At the heart of this binding site sits a glycine, a residue with no side chain to shield its backbone. It lies in a short loop between strands of the target, an SH3b domain-containing protein from Enterococcus. The binder is a nanobody of 119 residues.

The target sequence, which may be one domain of the full protein: MSKTNTPSRPLLKGENLPNKGTYKFTVATNVRTKPGLGHSVVAVYHSGDTITYIGKVIADGYVWLKYISGSGKVRYVAVV

The starting nanobody: EVQLVESGGGLVQPGGSLTLSCAASGFSLRGLGAAWYRQAPGKKRELVAGITGDGEAYYMDSVKGRFTISRDNAKNSVYLQMNSLRAEDTAVYYCATSSGGGDHEFNVWGQGTLVTVSS

Co-folded model of the target and the binder:
């Protein structure tokens, strides 16, 4: 496995982002309760807003950044 | 008026320990997310540790195993226990939360407390 670990597919947008860091939104982006397009939208960030995210996951063909919300919950936004 | 007030910073030798405290006033921290950030001279403010309303903790890699974030809802406070301190931990440490809750990231910040790790 490790001898062939060069990616064989194009990277998703955001895949090269650090696993934790700061992210600035470039478009209006839905905030969801779980990573994936089928999960509830609970808020929207707007272009120019920032978050400090604590992890990345891949779901439904997107990179999802997770952060801790003001309500004390983990929330997810797709990199688009 | 809502406020966060950090305390517990100071001068400490490498390998030492400090406990930072963050007391909220004008609102309850119960059920809210909170986090500690730090800013070293000449660097961007960075997340150090975060905690959910139900107590799940998250850490940046360089502090994992050395720092512990915790909350005490009865004292309306969040803490950062810092052990095995290194020179690169020198920074102003900030506490953050959101007084109204919601699904956006934090909007209430403390004034910061200086931690200096030096021999």
């Amino acid at each position: 496995m490790s001898k062939t670990n060069t990616p064989s597919r194009p990277l998703l947008k955001g895949e090269n982002l650090p696993n934790k860091g700061t992210y600035k939104f470039t478009v209006a982006t839905n905030v969801r309760t779980k990573p994936g397009l089928g999960h509830s939208v609970v808020a929207v960030y707007h272009s120019g807003d920032t978050i400090t995210y604590i992890g990345k996951v891949i779901a439904d063909g997107y990179v999802w950044l997770k952060y801790i919300s003001g309500s004390g919950k983990v929330r997810y936004v797709a990199v688009v | 008026e809502v406020q966060l007030v950090e305390s517990g910073g100071g001068l400490v030798q490498p390998g030492g320990s400090l406990t930072l405290s963050c007391a909220a006033s004008g609102f309850s921290l119960r059920g809210l997310g909170a986090a500690w950030y730090r800013q070293a001279p000449g660097k961007k403010r960075e997340l150090v540790a975060g905690i959910t309303g139900d107590g799940e903790a998250y850490y940046m890699d360089s502090v994992k195993g050395r720092f512990t974030i915790s909350r005490d809802n009865a004292k309306n406070s969040v803490y950062l226990q810092m052990n095995s301190l290194r020179a690169e931990d020198t920074a102003v440490y900030y506490c953050a939360t959101s007084s109204g809750g919601g699904d956006h990231e934090f909007n209430v910040w403390g004034q910061g407390t200086l931690v200096t790790v030096s021999s």

However believable they look, all the structures and binding effects here are computed, not measured. Residues are numbered sequentially along each chain, without an antibody numbering scheme.

That glycine is the target's G70. In the starting model, the nanobody's CDR1 and CDR3 loops both meet it, CDR2 touches the nearby target residues I68 and G72, and framework residues rest on the target's T52. Each variant makes its substitutions in the best design so far and is compared with that design.

What is the verdict on G102T with H104K, both in CDR3: a help, a hindrance, or neither?

Prediction: A big help. K104 does what the histidine did, packing against the target's Y45 and hydrogen bonding to the backbone of V44 and G70. T102 keeps the backbone pairing with the target's G70 and S71, though the bond to S69 goes. Elsewhere, the binder's D103 gains a hydrogen bond to target S71, and its M60 settles against target K20. Threonine may steady a loop that glycine leaves floppy, but this variant alone cannot apportion the credit. Both substitutions are carried forward.

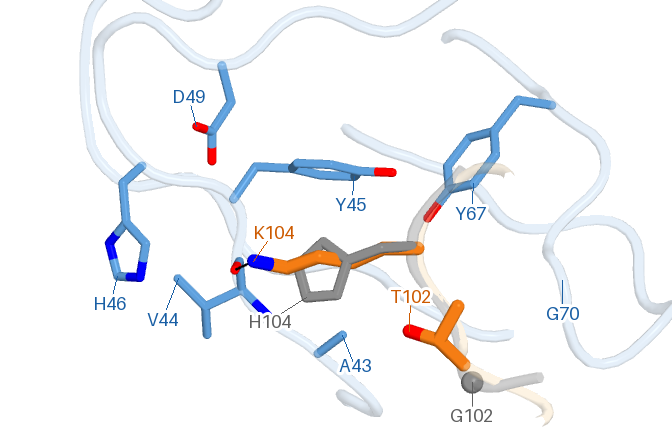
G102T and H104K near target V44, Y45 and G70, with old side chains in gray, new ones in orange and target residues in blue. Throughout, dashed lines are the polar contacts of just the one model drawn; only those that persist from model to model count as bonds in the text.

Does S98H, in CDR3, make the binder stick better?

Prediction: No, it makes binding far worse. The small serine sits against the target's G70, and with histidine there the nanobody has no reliable modelled position on the target. A ring probably cannot fit so close to the target's backbone. S98 stays.

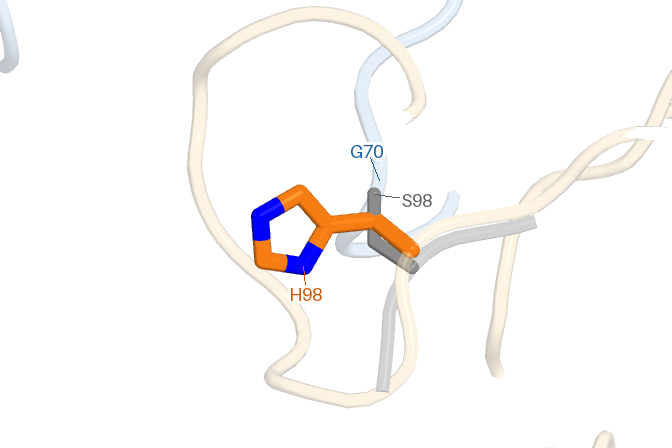
S98H beside target G70.

L32F in CDR1: good idea or bad idea?

Prediction: Bad idea; computed binding drops. Leucine and phenylalanine both only graze the target's G70, S71 and G72, so the contacts do not explain the loss. One possibility is that a larger greasy group is a burden where so little of the target can cover it.

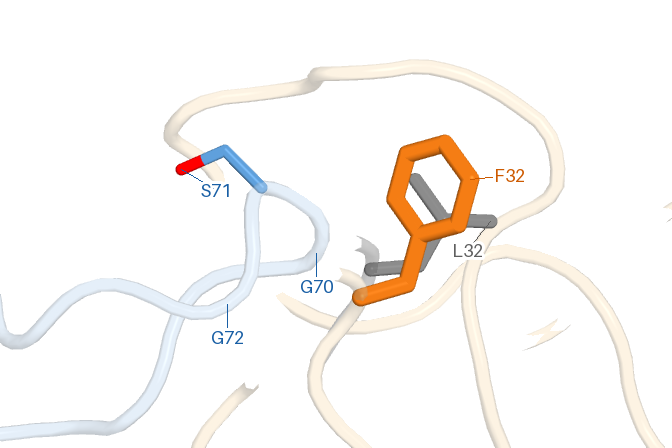
L32F beside target G70, S71 and G72.

How do T102G and K104R together affect recognition of the target?

Prediction: Recognition suffers badly. Glycine regains its backbone bond to the target's S69. Arginine keeps the contacts with target Y45 and G70 and adds a salt bridge to D49, but loses the bond to the V44 backbone. A looser loop or that lost bond could be responsible. Either way, a new salt bridge does not guarantee a better design, and T102 and K104 remain.

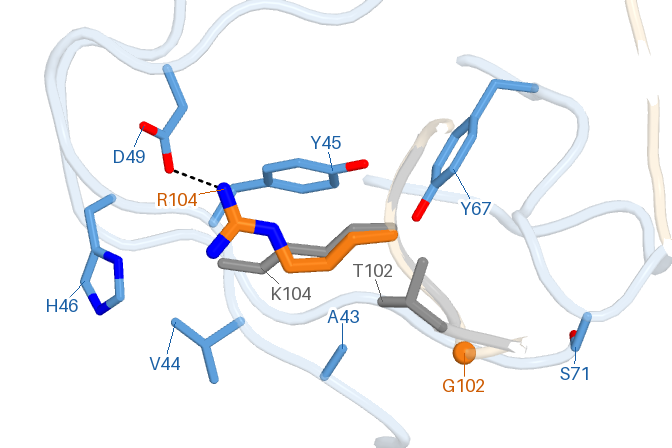
T102G and K104R among target V44, Y45, D49 and S71.

Would F106N, in CDR3, help, hinder or do neither?

Prediction: It hinders, severely. Phenylalanine lies against the target's I68 and G70, and with asparagine no convincing complex emerges. An isoleucine beside a bare stretch of backbone makes a natural seat for a flat, nonpolar ring, which a short polar amide is unlikely to fill.

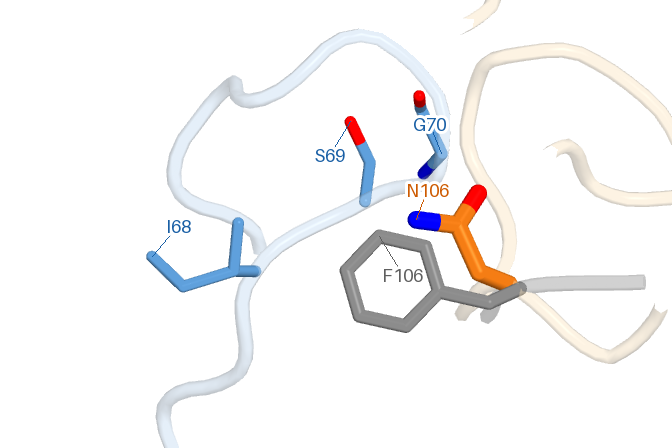
F106N next to target I68, S69 and G70.

Does the nanobody hold on better with L32S?

Prediction: Yes, modelled binding improves. Like leucine, serine only brushes the target's loop from G70 to G72, so no new contact accounts for the gain. Taken with the phenylalanine result, it suggests that this edge of the interface prefers something small or polar to hydrophobic bulk. S32 joins the best design so far.

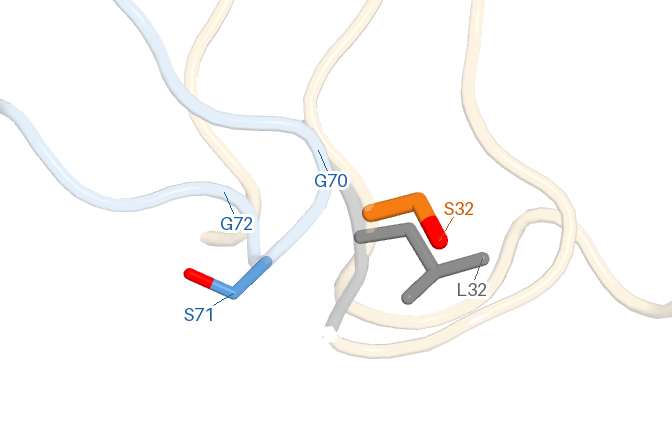
L32S beside target G70, S71 and G72.

T52F in CDR2 plus T102L in CDR3: a good move or a bad one?

Prediction: A bad one; expected affinity falls sharply. Beforehand, the binder's T52 leans on the target's I68, while its T102 pairs with the backbone of target G70 and S71. Afterward, the binding arrangement is too uncertain to read. Both replacements are larger and either might crowd the site, but their effects cannot be separated.

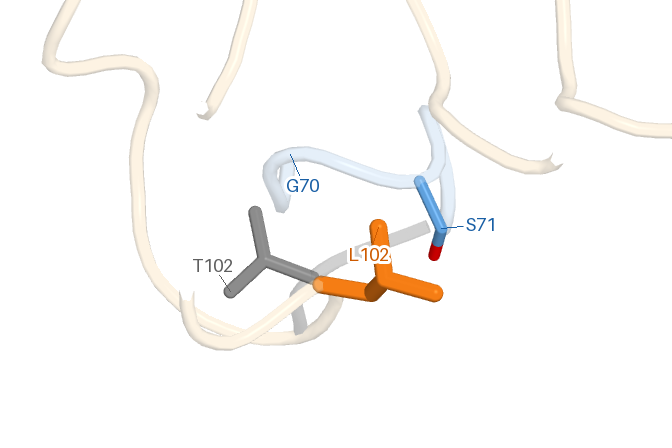
T102L near target G70 and S71.

What happens to recognition with G33L in CDR1 and G100E in CDR3?

Prediction: It deteriorates greatly. The binder's G33 makes a backbone hydrogen bond with the target's G70, whereas its G100 has no lasting contact. With both changed, the nanobody cannot be placed with confidence. Suspicion falls on position 33 because it lies so near the target, though replacing G100 could also reshape CDR3.

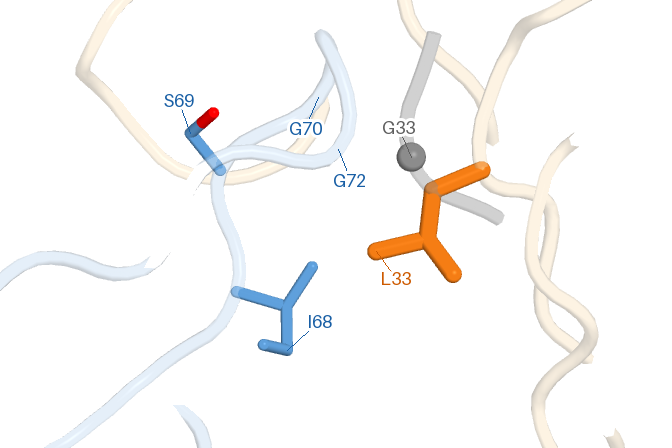
G33L near target I68, S69, G70 and G72.

And G33L by itself: help, hindrance or neither?

Prediction: A major hindrance. Again a complex with a backbone bond to target G70 gives way to one with no dependable geometry, so leucine is enough to do the damage without G100E. The likely reason is that the backbones approach too closely to leave room for its side chain. G33 is retained.

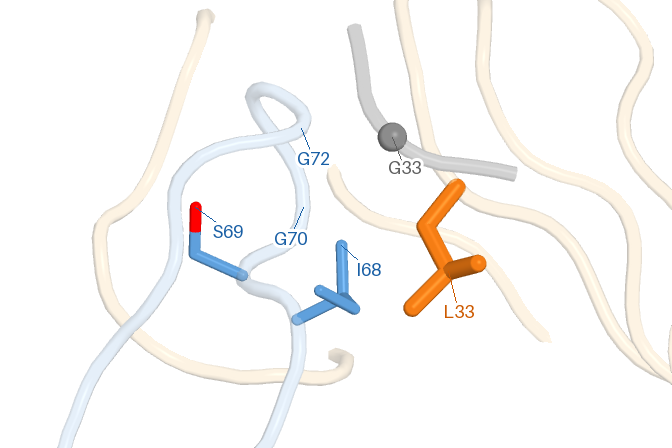
G33L with the target's I68, S69, G70 and G72.

Is the grip any tighter with G101F in CDR3?

Prediction: No, binding gets worse. Glycine hardly reaches the target's S71, while phenylalanine packs against it, so the extra contact does not pay. A small polar serine offers an aromatic ring little hydrophobic surface, and the binder's loop may need glycine's freedom to turn here.

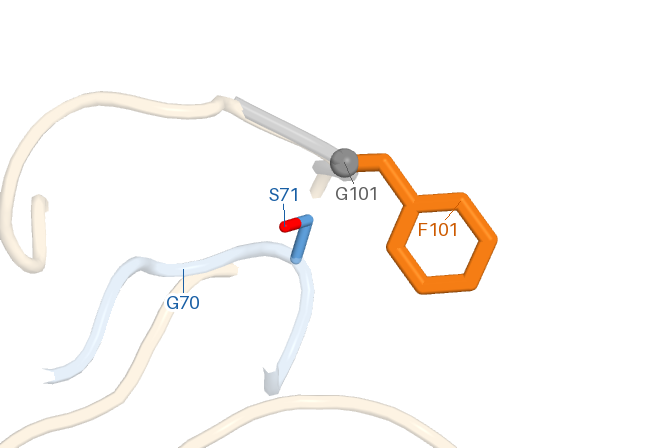
G101F beside target G70 and S71.

F106N, now with S32 in place: good idea or bad?

Prediction: Bad; computed binding drops steeply. The ring that covers the target's I68 and G70 is gone, and once more there is no trustworthy bound structure. The improvement in CDR1 does not appear to make that packing dispensable.

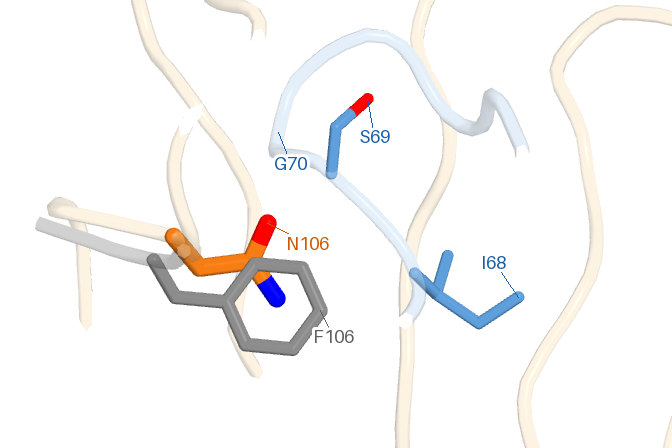
F106N alongside target I68, S69 and G70.

How does D103H, in CDR3, change the way the binder recognises its target?

Prediction: Recognition suffers. Histidine preserves the packing against target V42 and the backbone hydrogen bond to Y67. However, aspartate's salt bridge with the target's R75 becomes an ordinary hydrogen bond, and its bond to S71 disappears. A negative carboxylate seems the better partner for a positive arginine and a nearby hydroxyl, and D103 stays.

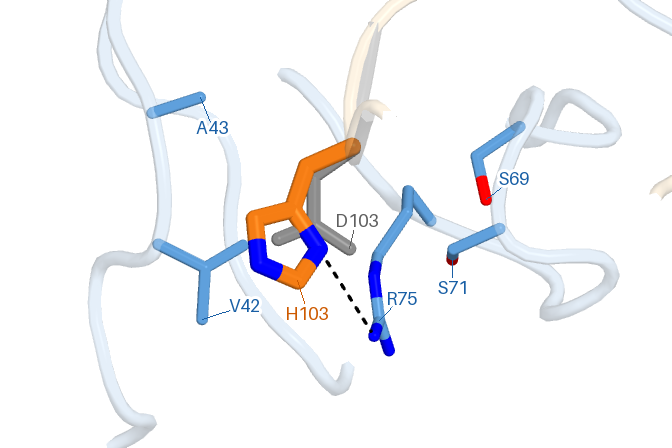
D103H among target V42, S71 and R75.

What is the verdict on pairing G33A in CDR1 with E105K in CDR3?

Prediction: A serious hindrance. G33 bonds to the backbone of target G70, while E105 nestles against target I51, T52 and Y67 and hydrogen bonds with Y45 and the T52 backbone. The variant yields no credible complex. Even a methyl group may be too much at 33, or lysine may be too long or unsuitably charged at 105. This pair cannot tell us which.

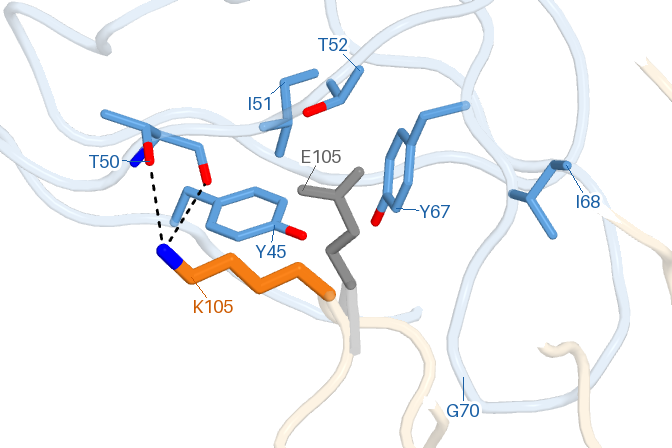
E105K among target Y45, I51, T52 and Y67.

Do Y58W in CDR2 and F106H in CDR3 make the binder stick better?

Prediction: No, binding is far worse. Y58 lies across the target's hydrophobic I54, I68 and V74, and F106 also rests on I68, along with G70. After the substitutions, the nanobody's placement is unclear. Tryptophan may be too broad or histidine too polar, so keeping a ring at each position is apparently not enough.

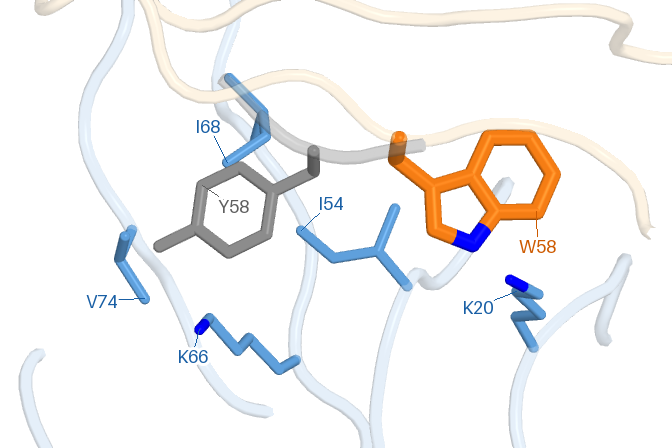
Y58W near target I54, K66, I68 and V74.

T102H: good or bad for binding?

Prediction: Bad; expected affinity declines. Histidine makes the same backbone bonds to target G70 and S71 as threonine, leaving no obvious explanation in the contacts. Perhaps threonine, compact and branched close to the backbone, supports the shape of the loop better. T102 is kept.

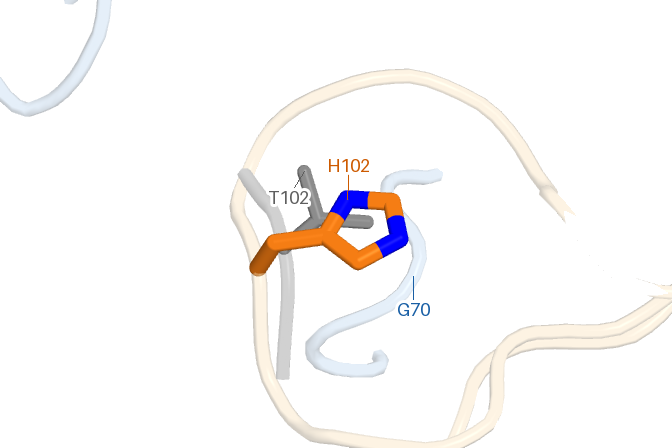
T102H beside target G70.

What does K104H, a return to the starting residue, do for recognition?

Prediction: Recognition looks essentially the same. Either residue packs against the target's Y45 and bonds to the backbone of V44 and G70, so a full positive charge seems unnecessary. This also suggests that G102T supplies most of the gain in the first variant. The best design so far keeps K104.

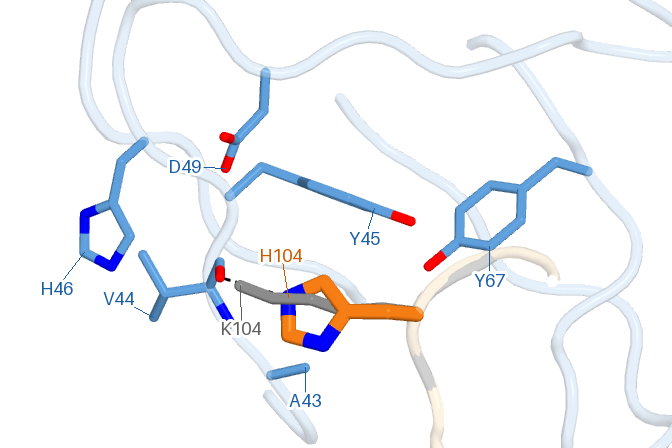
K104H near target V44, Y45 and D49.

Is E105Q a help, a hindrance, or neither?

Prediction: A help. Glutamine keeps the hydrogen bonds with target Y45 and the T52 backbone, as well as the packing against Y67. It gives up packing on the target's I51 and T52 but adds hydrogen bonds to the T52 side chain and the I68 backbone. An amide can donate hydrogen bonds as well as accept them, which probably suits this spot better than a charged carboxylate. Elsewhere, the binder's Y37 gains a hydrogen bond to target T52, and its Y58 gains one to target K66 while losing touch with V74. Q105 is carried forward.

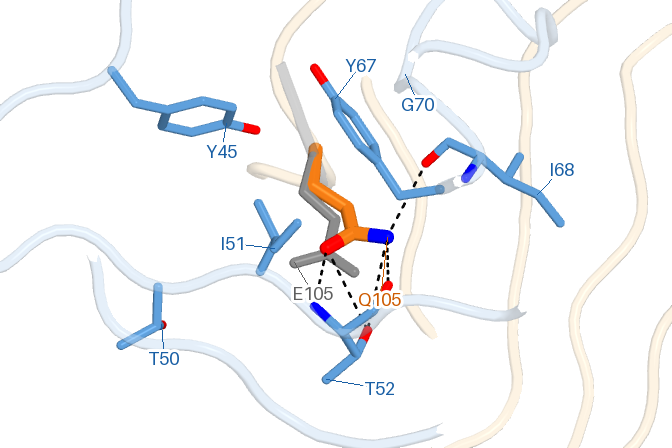
E105Q among target Y45, T52, Y67 and I68.

The best design overall carries L32S, G102T, H104K and E105Q. It is predicted to bind far better than the starting nanobody, and its interface is modelled with confidence.

Its sequence: EVQLVESGGGLVQPGGSLTLSCAASGFSLRGSGAAWYRQAPGKKRELVAGITGDGEAYYMDSVKGRFTISRDNAKNSVYLQMNSLRAEDTAVYYCATSSGGTDKQFNVWGQGTLVTVSS

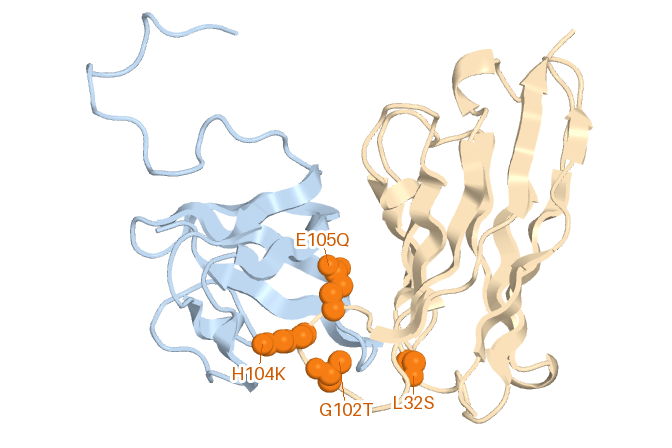
The whole final complex, with the target in pale blue, the binder in pale orange and the side chains that differ from the start as orange spheres.

So what does this target want from a binder? The predictions favor a close, backbone-to-backbone fit around its loop from G70 to G72, made by the binder's G33, G53, T102 and K104. The binder residues nearby do best when compact: glycine at 33 and 101, serine at 32 and 98, and threonine at 102. The only substitution toward a smaller side chain that is kept, L32S, lies at the fringe of this cluster.

On the target's strands, the predictions favor matched chemistry. Binder position 106 suits a nonpolar ring over target I68 and G70, position 103 an acid facing target R75, and position 105 a neutral amide that can bond to target T52 and I68. Position 104 accepts lysine or histidine against target Y45. The binder's T52 and Y58 complete the packing around target I68, though neither is varied alone, and its unchanged framework adds Y37 and L47 against target T52, and M60 and D61 against target K20.

What the predictions discourage is bulk near the target's G70 loop, a small polar residue in place of F106, and loss of the negative charge at binder position 103.